# Tuning a minibinder against a bacterial PC4/YdbC family ssDNA-binding protein

Target sequence: MAKDFEYEILEQLGEFSNNGRGMVKEVNVISWNGADGKVDIRNWKEDHSRMGKGISLTHAEARKLRDLLNDIDLGSDDESSEDEEI

Starting minibinder sequence: SEVRRISREFNKPLRDIFKRKVAQHPSAASLLAPVRQKYQAKVVQLIRELQRNPNDPAIKARIVREHQQLVAQQEAELAEVARRHAEEEARRQ

Here is the predicted structure of the unmutated complex.
């Protein structure tokens, strides 16, 4: 991957998916090339021998994402009370 | 929260040792980096086990011992890589 880049995992928040063979989705705080840590959502080889695709978020971006996700009705099938349109 | 604190604390000594070794042997940096990445991955596995078992004091005690072993092992492996690199540089001179 990128030449001479360096990263350090500053904090592990946890994994939230493990359903491919050998790949897991994780949330971590990562410092890229000595920069301040960013929230990182990324696919990884399970043994961490290879980092997969992901996205790096500033704290402000992570707060906004949190708020956006909180507005989604994840996994609810009982939305029966949508109203008529009157 | 204690697991998140431990996650922050476990990588610091390995990172500090690595940075110090690179500063001492800047021409070996590309040979030292894979060692750091290998040990970072091992620390990830320890933290995962702690996350799965956050209230088991026997598991925590073992993970603390294994972390100490990883710190020592990384330091020894970094030193060996730097030593071999210096010998190869001298031979090419």
């Amino acid at each position: 991957m990128a030449k001479d880049f360096e990263y350090e995992i500053l904090e592990q928040l946890g994994e939230f998916s493990n359903n491919g063979r050998g790949m897991v989705k994780e949330v971590n705080v990562i410092s890229w090339n000595g920069a301040d840590g960013k929230v990182d959502i990324r696919n990884w080889k399970e043994d961490h021998s290879r980092m997969g695709k992901g996205i790096s978020l500033t704290h402000a971006e992570a707060r906004k994402l949190r708020d956006l996700l909180n507005d989604i009705d994840l996994g609810s099938d009982d939305e029966s009370s949508e109203d008529e349109e009157i | 929260s204690e697991v998140r604190r431990i996650s922050r604390e476990f990588n610091k000594p390995l990172r500090d040792i690595f940075k110090r070794k690179v500063a001492q042997h800047p021409s070996a940096a590309s040979l030292l980096a894979p060692v750091r990445q290998k040990y970072q991955a091992k620390v990830v596995q320890l933290i995962r086990e702690l996350q799965r078992n956050p209230n088991d004091p026997a598991i925590k005690a073992r993970i603390v011992r294994e972390h100490q072993q990883l710190v020592a092992q990384q330091e020894a492996e970094l030193a060996e890589v730097a030593r071999r690199h210096a010998e190869e540089e001298a031979r090419r001179q």

All structures and changes in binding described here are computed, not measured.

## Around target Gln12 and Glu8

The first mutant is Lys19Arg + Val44Leu, and the predicted verdict is strongly destabilizing for binding. Binder Lys19, in helix 1, has no steady contact with the target. Val44, in helix 2, rests against target Gln12 and His48 and makes a backbone hydrogen bond to Gln12. The mutant cannot be placed reliably on the target. Crowding by the longer leucine is a plausible cause, although the mutations are not tested separately. The starting design remains the current lead.

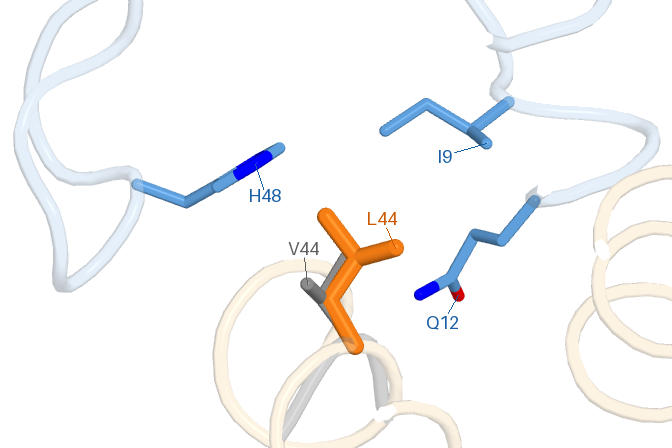
Val44Leu, laid onto the earlier design's pose near target Ile9, Gln12 and His48, with the old side chain gray, the new one orange and target residues blue. Dashes in these pictures mark polar contacts in a single prediction; only those that persist from model to model count as bonds in the text.

With Ile47Gly, the binder's predicted hold on the target loosens. Ile47, in helix 2, lies against target Gln12, which glycine hardly reaches. In helix 1, Arg4 also loses its salt bridge to target Glu11, and Ser7 its hydrogen bond to the target Gln12 backbone. Glycine removes packing surface and favors helices poorly, and either could unsettle the interface.

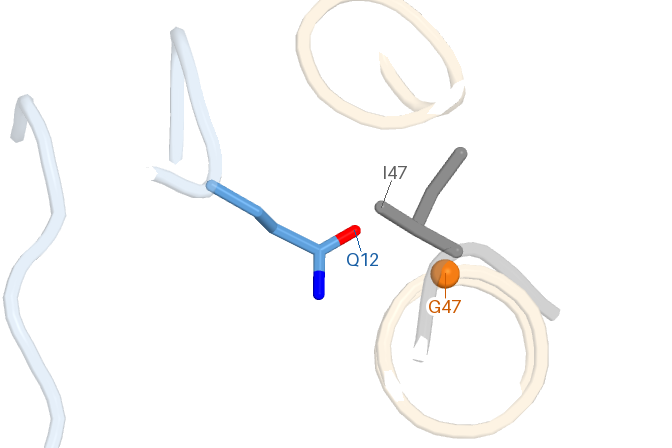
Ile47Gly beside target Gln12.

Lys19Tyr yields a binder expected to grip the target less firmly than the current lead. Unlike the lysine, the tyrosine engages the target, hydrogen bonding to Glu6 and Glu8 and leaning on Glu8. These gains do not explain the result. One possibility is that a positive charge near the glutamates is useful even without steady contact.

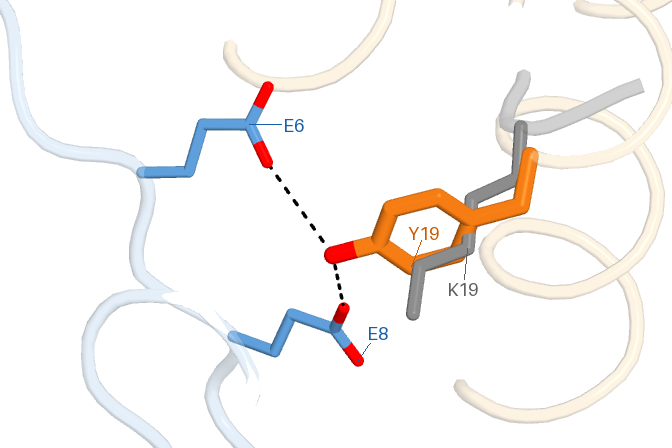
Lys19Tyr with target Glu6 and Glu8.

Ala41Ile + Val43Leu, both in helix 2, is probably a neutral change for predicted binding. Ala41 only grazes target Asp47 and His48, whereas isoleucine settles against His48. Position 43 stays at the fringe of target Gln12 with either side chain. The added bulk brings no net benefit, and the pair is not carried forward.

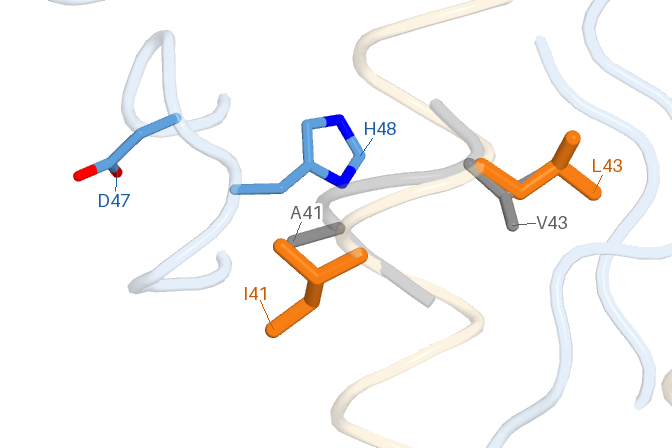
Ala41Ile + Val43Leu, with target Asp47 and His48.

For Ile47Val, the computed call on binding is neutral. Valine is one carbon shorter but still sits against target Gln12. Taken with the glycine result, this suggests that a branched nonpolar side chain is enough here. The current lead keeps Ile47.

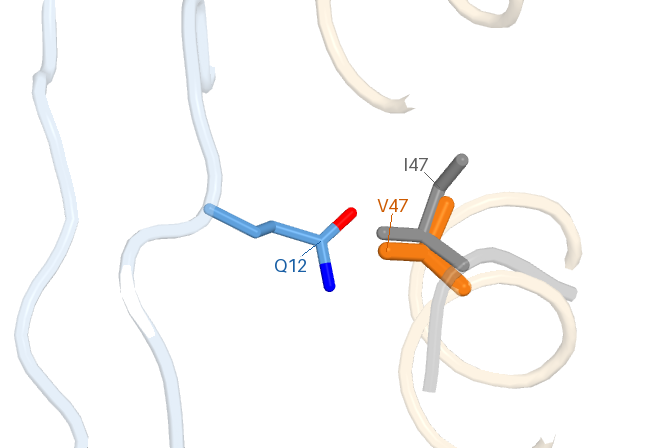
Ile47Val beside target Gln12.

## Along the target strand and its neighboring loops

Arg36Asn + Val44Phe is predicted to be strongly destabilizing. Binder Arg36, in helix 2, lies on target Glu8 and forms a salt bridge with it, which a short, neutral asparagine cannot do. Phenylalanine puts a large ring where valine fits against target Gln12 and His48. No dependable binding arrangement emerges, and either mutation could be responsible.

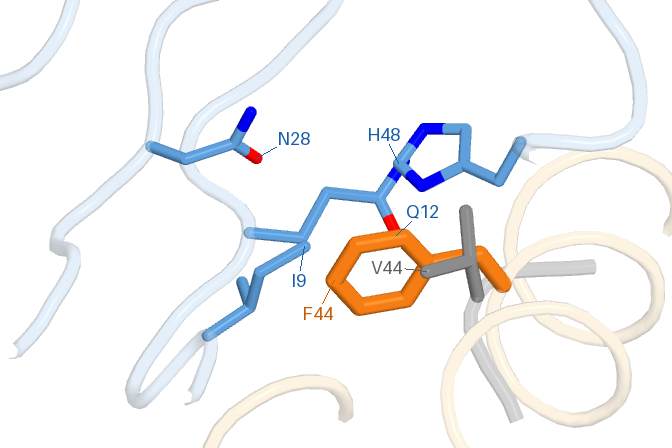
Val44Phe among target Ile9, Gln12, Asn28 and His48.

With Arg8Asp + Gln40Asn, the modelled hold loosens sharply. In the current lead, Arg8 of helix 1 pairs with target Glu11, while Gln40 of helix 2 touches target Glu8 and Ile9 and hydrogen bonds to the Ile9 backbone. The mutant's position on the target is uncertain. Aspartate would be expected to repel Glu11, and asparagine may be too short to reach the backbone, but their effects cannot be separated.

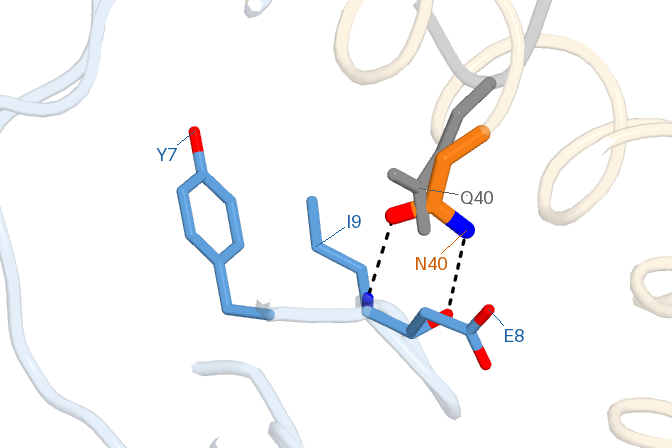
Gln40Asn near target Tyr7, Glu8 and Ile9.

Ala33Arg + Gln68Arg yields a binder predicted to grip more firmly. Ala33, in helix 2, makes no lasting contact, but arginine reaches target Glu6 in a loop, lying against it and forming a salt bridge. Position 68, in helix 3, stays out of steady contact before and after. The salt bridge is the visible gain, though both mutations add positive charge that could suit this acidic target. This mutant becomes the current lead.

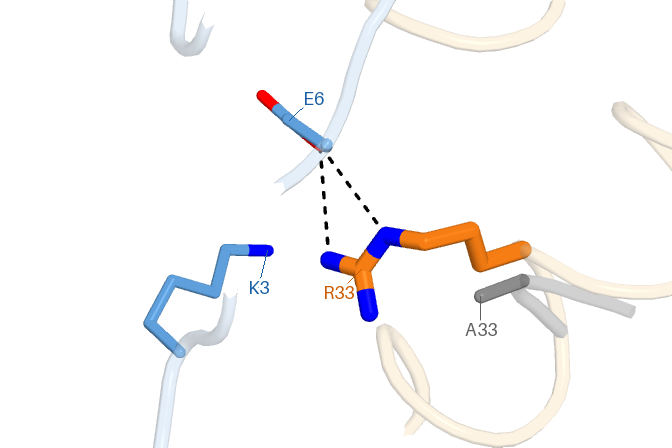
Ala33Arg with target Lys3 and Glu6.

## The helix 2 face and target Glu8

Val44Tyr probably makes a worse binder, according to the prediction. The tyrosine spreads over target Ile9, Gln12, Glu26, Asn28 and His48, hydrogen bonding to Glu26 and Asn28. However, valine's backbone hydrogen bond to target Gln12 disappears. Binder Asn11 also loses its bond to the target Ile9 backbone, and Arg48 no longer rests on target Glu15. The ring appears to win its contacts by disturbing the surrounding fit.

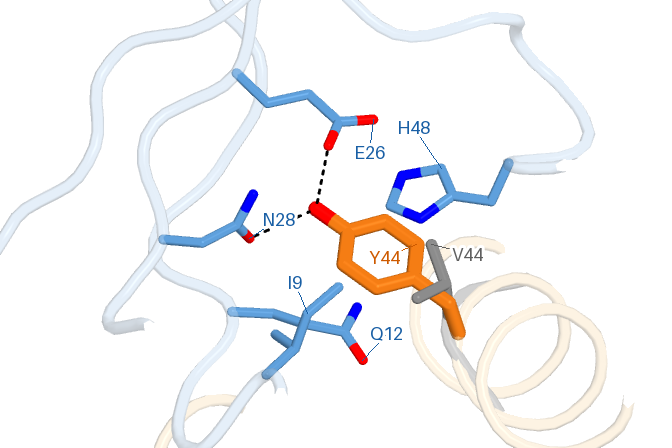
Val44Tyr among target Ile9, Gln12, Glu26, Asn28 and His48.

For Arg36Lys + Gln51Leu, the computed call is strongly unfavorable. Lysine touches target Glu8 but trades the salt bridge for a hydrogen bond to the target Tyr7 backbone. Gln51, in helix 2, hydrogen bonds to the target Gln12 backbone; leucine's side chain cannot, and merely brushes target Gly14. Binder Arg15 gains a salt bridge to target Glu8 and Gln37 a hydrogen bond to target Tyr7, while Asn11 loses its backbone partner. The lost polar contacts seem to outweigh the new ones.

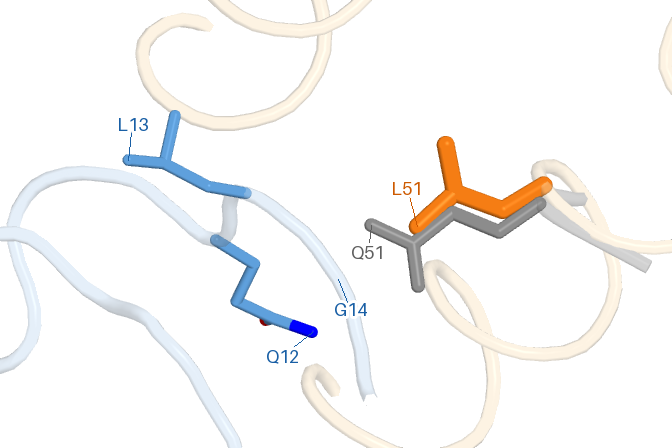
Gln51Leu near target Gln12, Leu13 and Gly14.

The predicted verdict on Arg15Trp is destabilizing. Arg15, in helix 1, lies across target Glu8 and Leu10, but tryptophan keeps only the Glu8 contact. A flexible, positive side chain probably suits this acidic stretch better than a rigid, neutral ring.

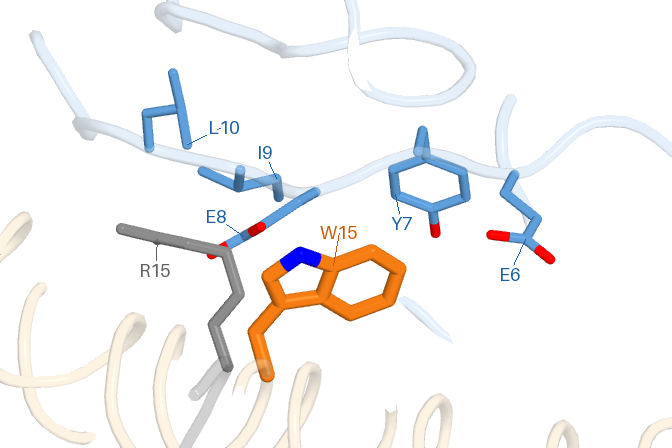
Arg15Trp beside the target segment from Glu6 to Leu10.

With Arg48Met, the predicted hold is essentially unchanged. Arg48, in helix 2, forms salt bridges with target Glu15 and Glu26 and hydrogen bonds to the target Glu46 backbone, while methionine only skims them. Binder Asn11 and Gln45 also lose their bonds to the target backbone. In exchange, Gln37 engages target Tyr7 and Gln40 meets target Glu8. These gains may compensate, or the salt bridges may be worth little once the cost of shedding water is paid. Arg48 stays in the current lead.

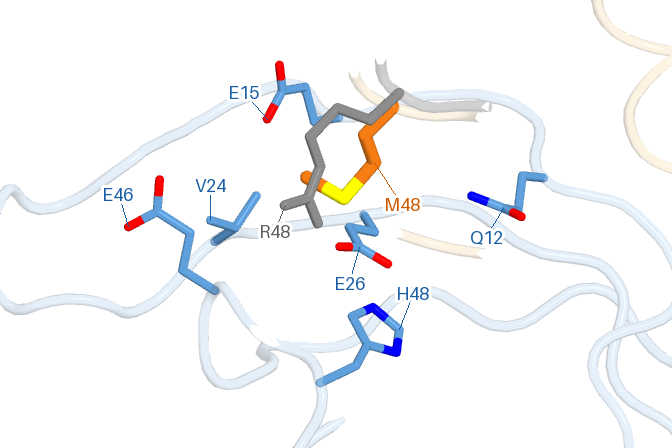
Arg48Met with target Gln12, Glu15, Val24, Glu26, Glu46 and His48.

Val44His yields a binder expected to grip less firmly. Histidine preserves valine's contacts and adds hydrogen bonds to target Gln12, Glu26 and His48, but binder Asn11 again lets go of the target Ile9 backbone. As with tyrosine, extra hydrogen bonds do not pay off, which suggests that this site prefers a compact side chain.

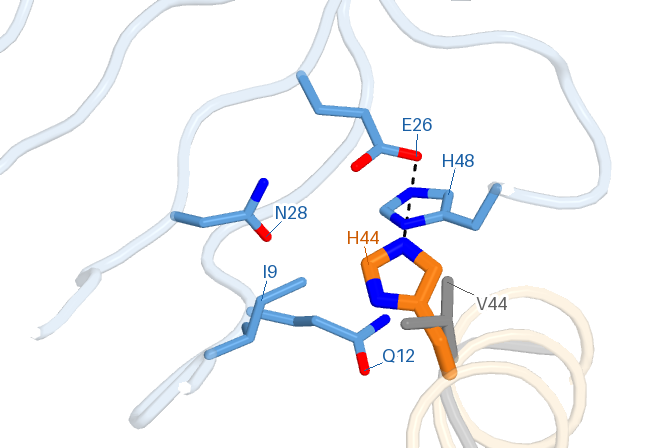
Val44His among target Ile9, Gln12, Glu26, Asn28 and His48.

## Helix 1 and target Glu11

Arg4Ser + Ile47Ser is probably a much worse binder, by the prediction. Arg4 covers target Glu11 and Leu13 and forms a salt bridge with Glu11; serine touches and hydrogen bonds to Glu11 alone. Ser47 replaces nonpolar packing on target Gln12 with a hydrogen bond. Binder Gln45 and Gln51 both lose their bonds to the target backbone. Small polar groups seem poor substitutes here, though each mutation's share is unknown.

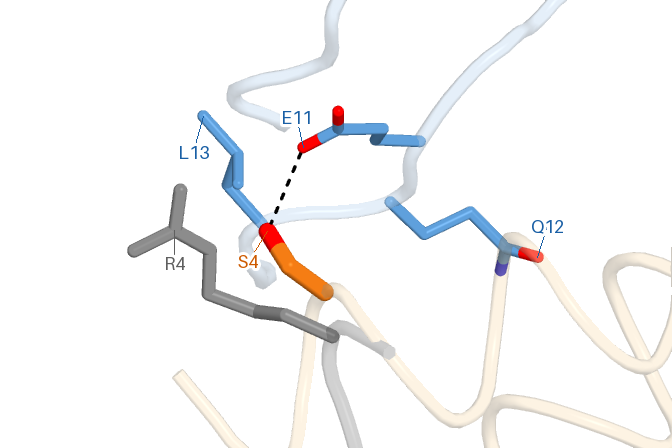
Arg4Ser near target Glu11, Gln12 and Leu13.

For Arg8Gln + Arg36Lys, the computed call is unfavorable. Gln8 stays against target Glu11, with a hydrogen bond in place of the salt bridge. Lys36 again bonds to the target Tyr7 backbone instead of pairing with Glu8, which binder Arg15 picks up. Weaker charge pairing is a reasonable explanation, but neither mutation is isolated.

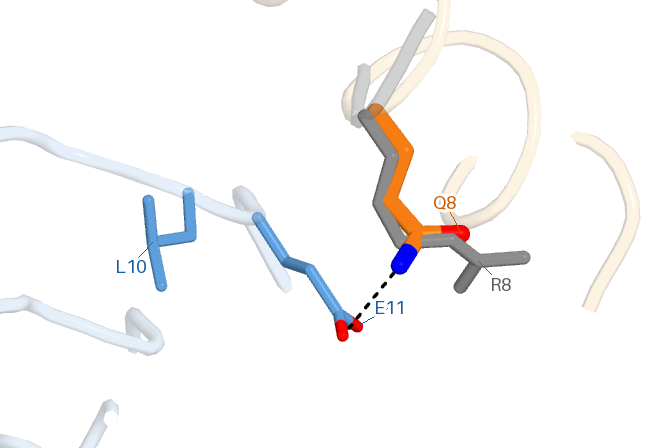
Arg8Gln with target Leu10 and Glu11.

The predicted verdict on Asn11Phe is stabilizing. Asn11, in helix 1, hydrogen bonds to the target Ile9 backbone, a contact that several earlier mutants lose. Phenylalanine instead lies against target Ile9 and Gln12. Nearby, binder Arg15 and Lys19 form salt bridges with target Glu8, Arg36 shifts from Glu8 to the target Tyr7 backbone, and Arg48 stops resting on target Glu15. Burying nonpolar surface is plausibly worth more than the easily broken hydrogen bond. This mutant becomes the current lead.

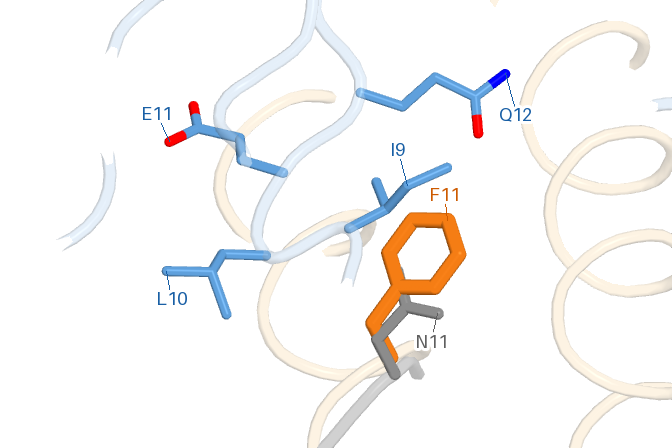
Asn11Phe beside target Ile9, Leu10, Glu11 and Gln12.

## Helix 2 at target Tyr7 and Glu15

With Pro13Ala + Gln37Met, the modelled hold tightens. Gln37, in helix 2, only skirts target Tyr7, His48 and Ser49, whereas methionine settles on Tyr7, a good partner for its flexible, sulfur-containing chain. Position 13 has no steady target contact either way, but replacing proline may regularize helix 1. Binder Phe11 now also touches target Glu11, and Arg36 regains its salt bridge to target Glu8 as Lys19 loses its own. Either mutation could contribute, and both enter the current lead.

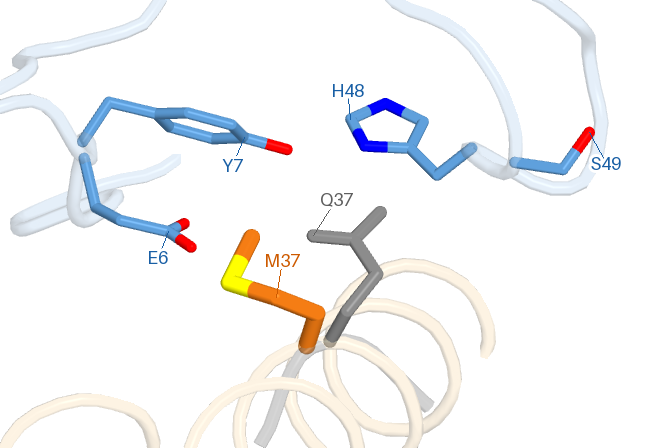
Gln37Met with target Glu6, Tyr7, His48 and Ser49.

Ser30Trp + Arg48Leu yields a binder predicted to grip far less firmly. Position 30, in helix 2, makes no steady contact as either residue. Leu48 touches target Glu15 but gives up arginine's salt bridges and backbone hydrogen bond. Since methionine was tolerated there in an earlier lead, lost charge alone is an incomplete explanation. Leucine's branched shape or the tryptophan may matter.

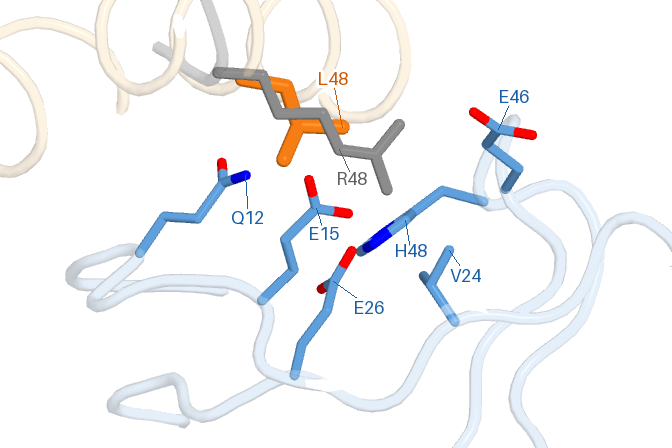
Arg48Leu with target Gln12, Glu15, Val24, Glu26, Glu46 and His48.

## What the target wants from a binder

The best design carries Asn11Phe + Pro13Ala + Ala33Arg + Gln37Met + Gln68Arg. It is predicted to bind far better than the starting design, with a confidently modelled interface.

Final sequence: SEVRRISREFFKALRDIFKRKVAQHPSAASLLRPVRMKYQAKVVQLIRELQRNPNDPAIKARIVREHRQLVAQQEAELAEVARRHAEEEARRQ

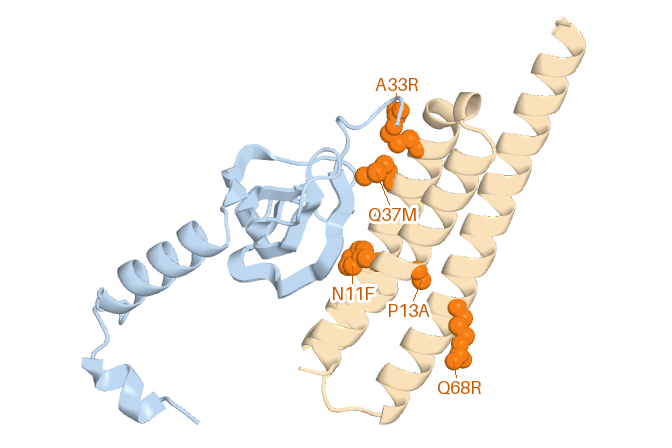
The whole final complex, with the target pale blue, the binder pale orange and side chains that differ from the start as orange spheres.

The predictions favor long, positive side chains facing the target's glutamates: binder Arg4 and Arg8 at Glu11, Arg15 and Arg36 at Glu8, and Arg33 at Glu6. Much of that evidence comes from paired mutations. Binder Arg48 pairs with target Glu15 and Glu26, although methionine does about as well there.

They also favor well-fitted nonpolar groups: binder Phe11 on target Ile9 and Gln12, Met37 on target Tyr7, a compact valine at binder position 44, and isoleucine or valine at 47 against target Gln12. Binder Ser7, Gln40, Gln45 and Gln51 supply polar groups that hydrogen bond to the target backbone.

The predictions argue against larger side chains at binder position 44, glycine at 47, tryptophan at 15 and tyrosine at 19, and they give no support to shortening the arginines facing target Glu8 and Glu11. On this surface, an added contact is not enough by itself: the charge and fit of the whole interface appear to decide the outcome.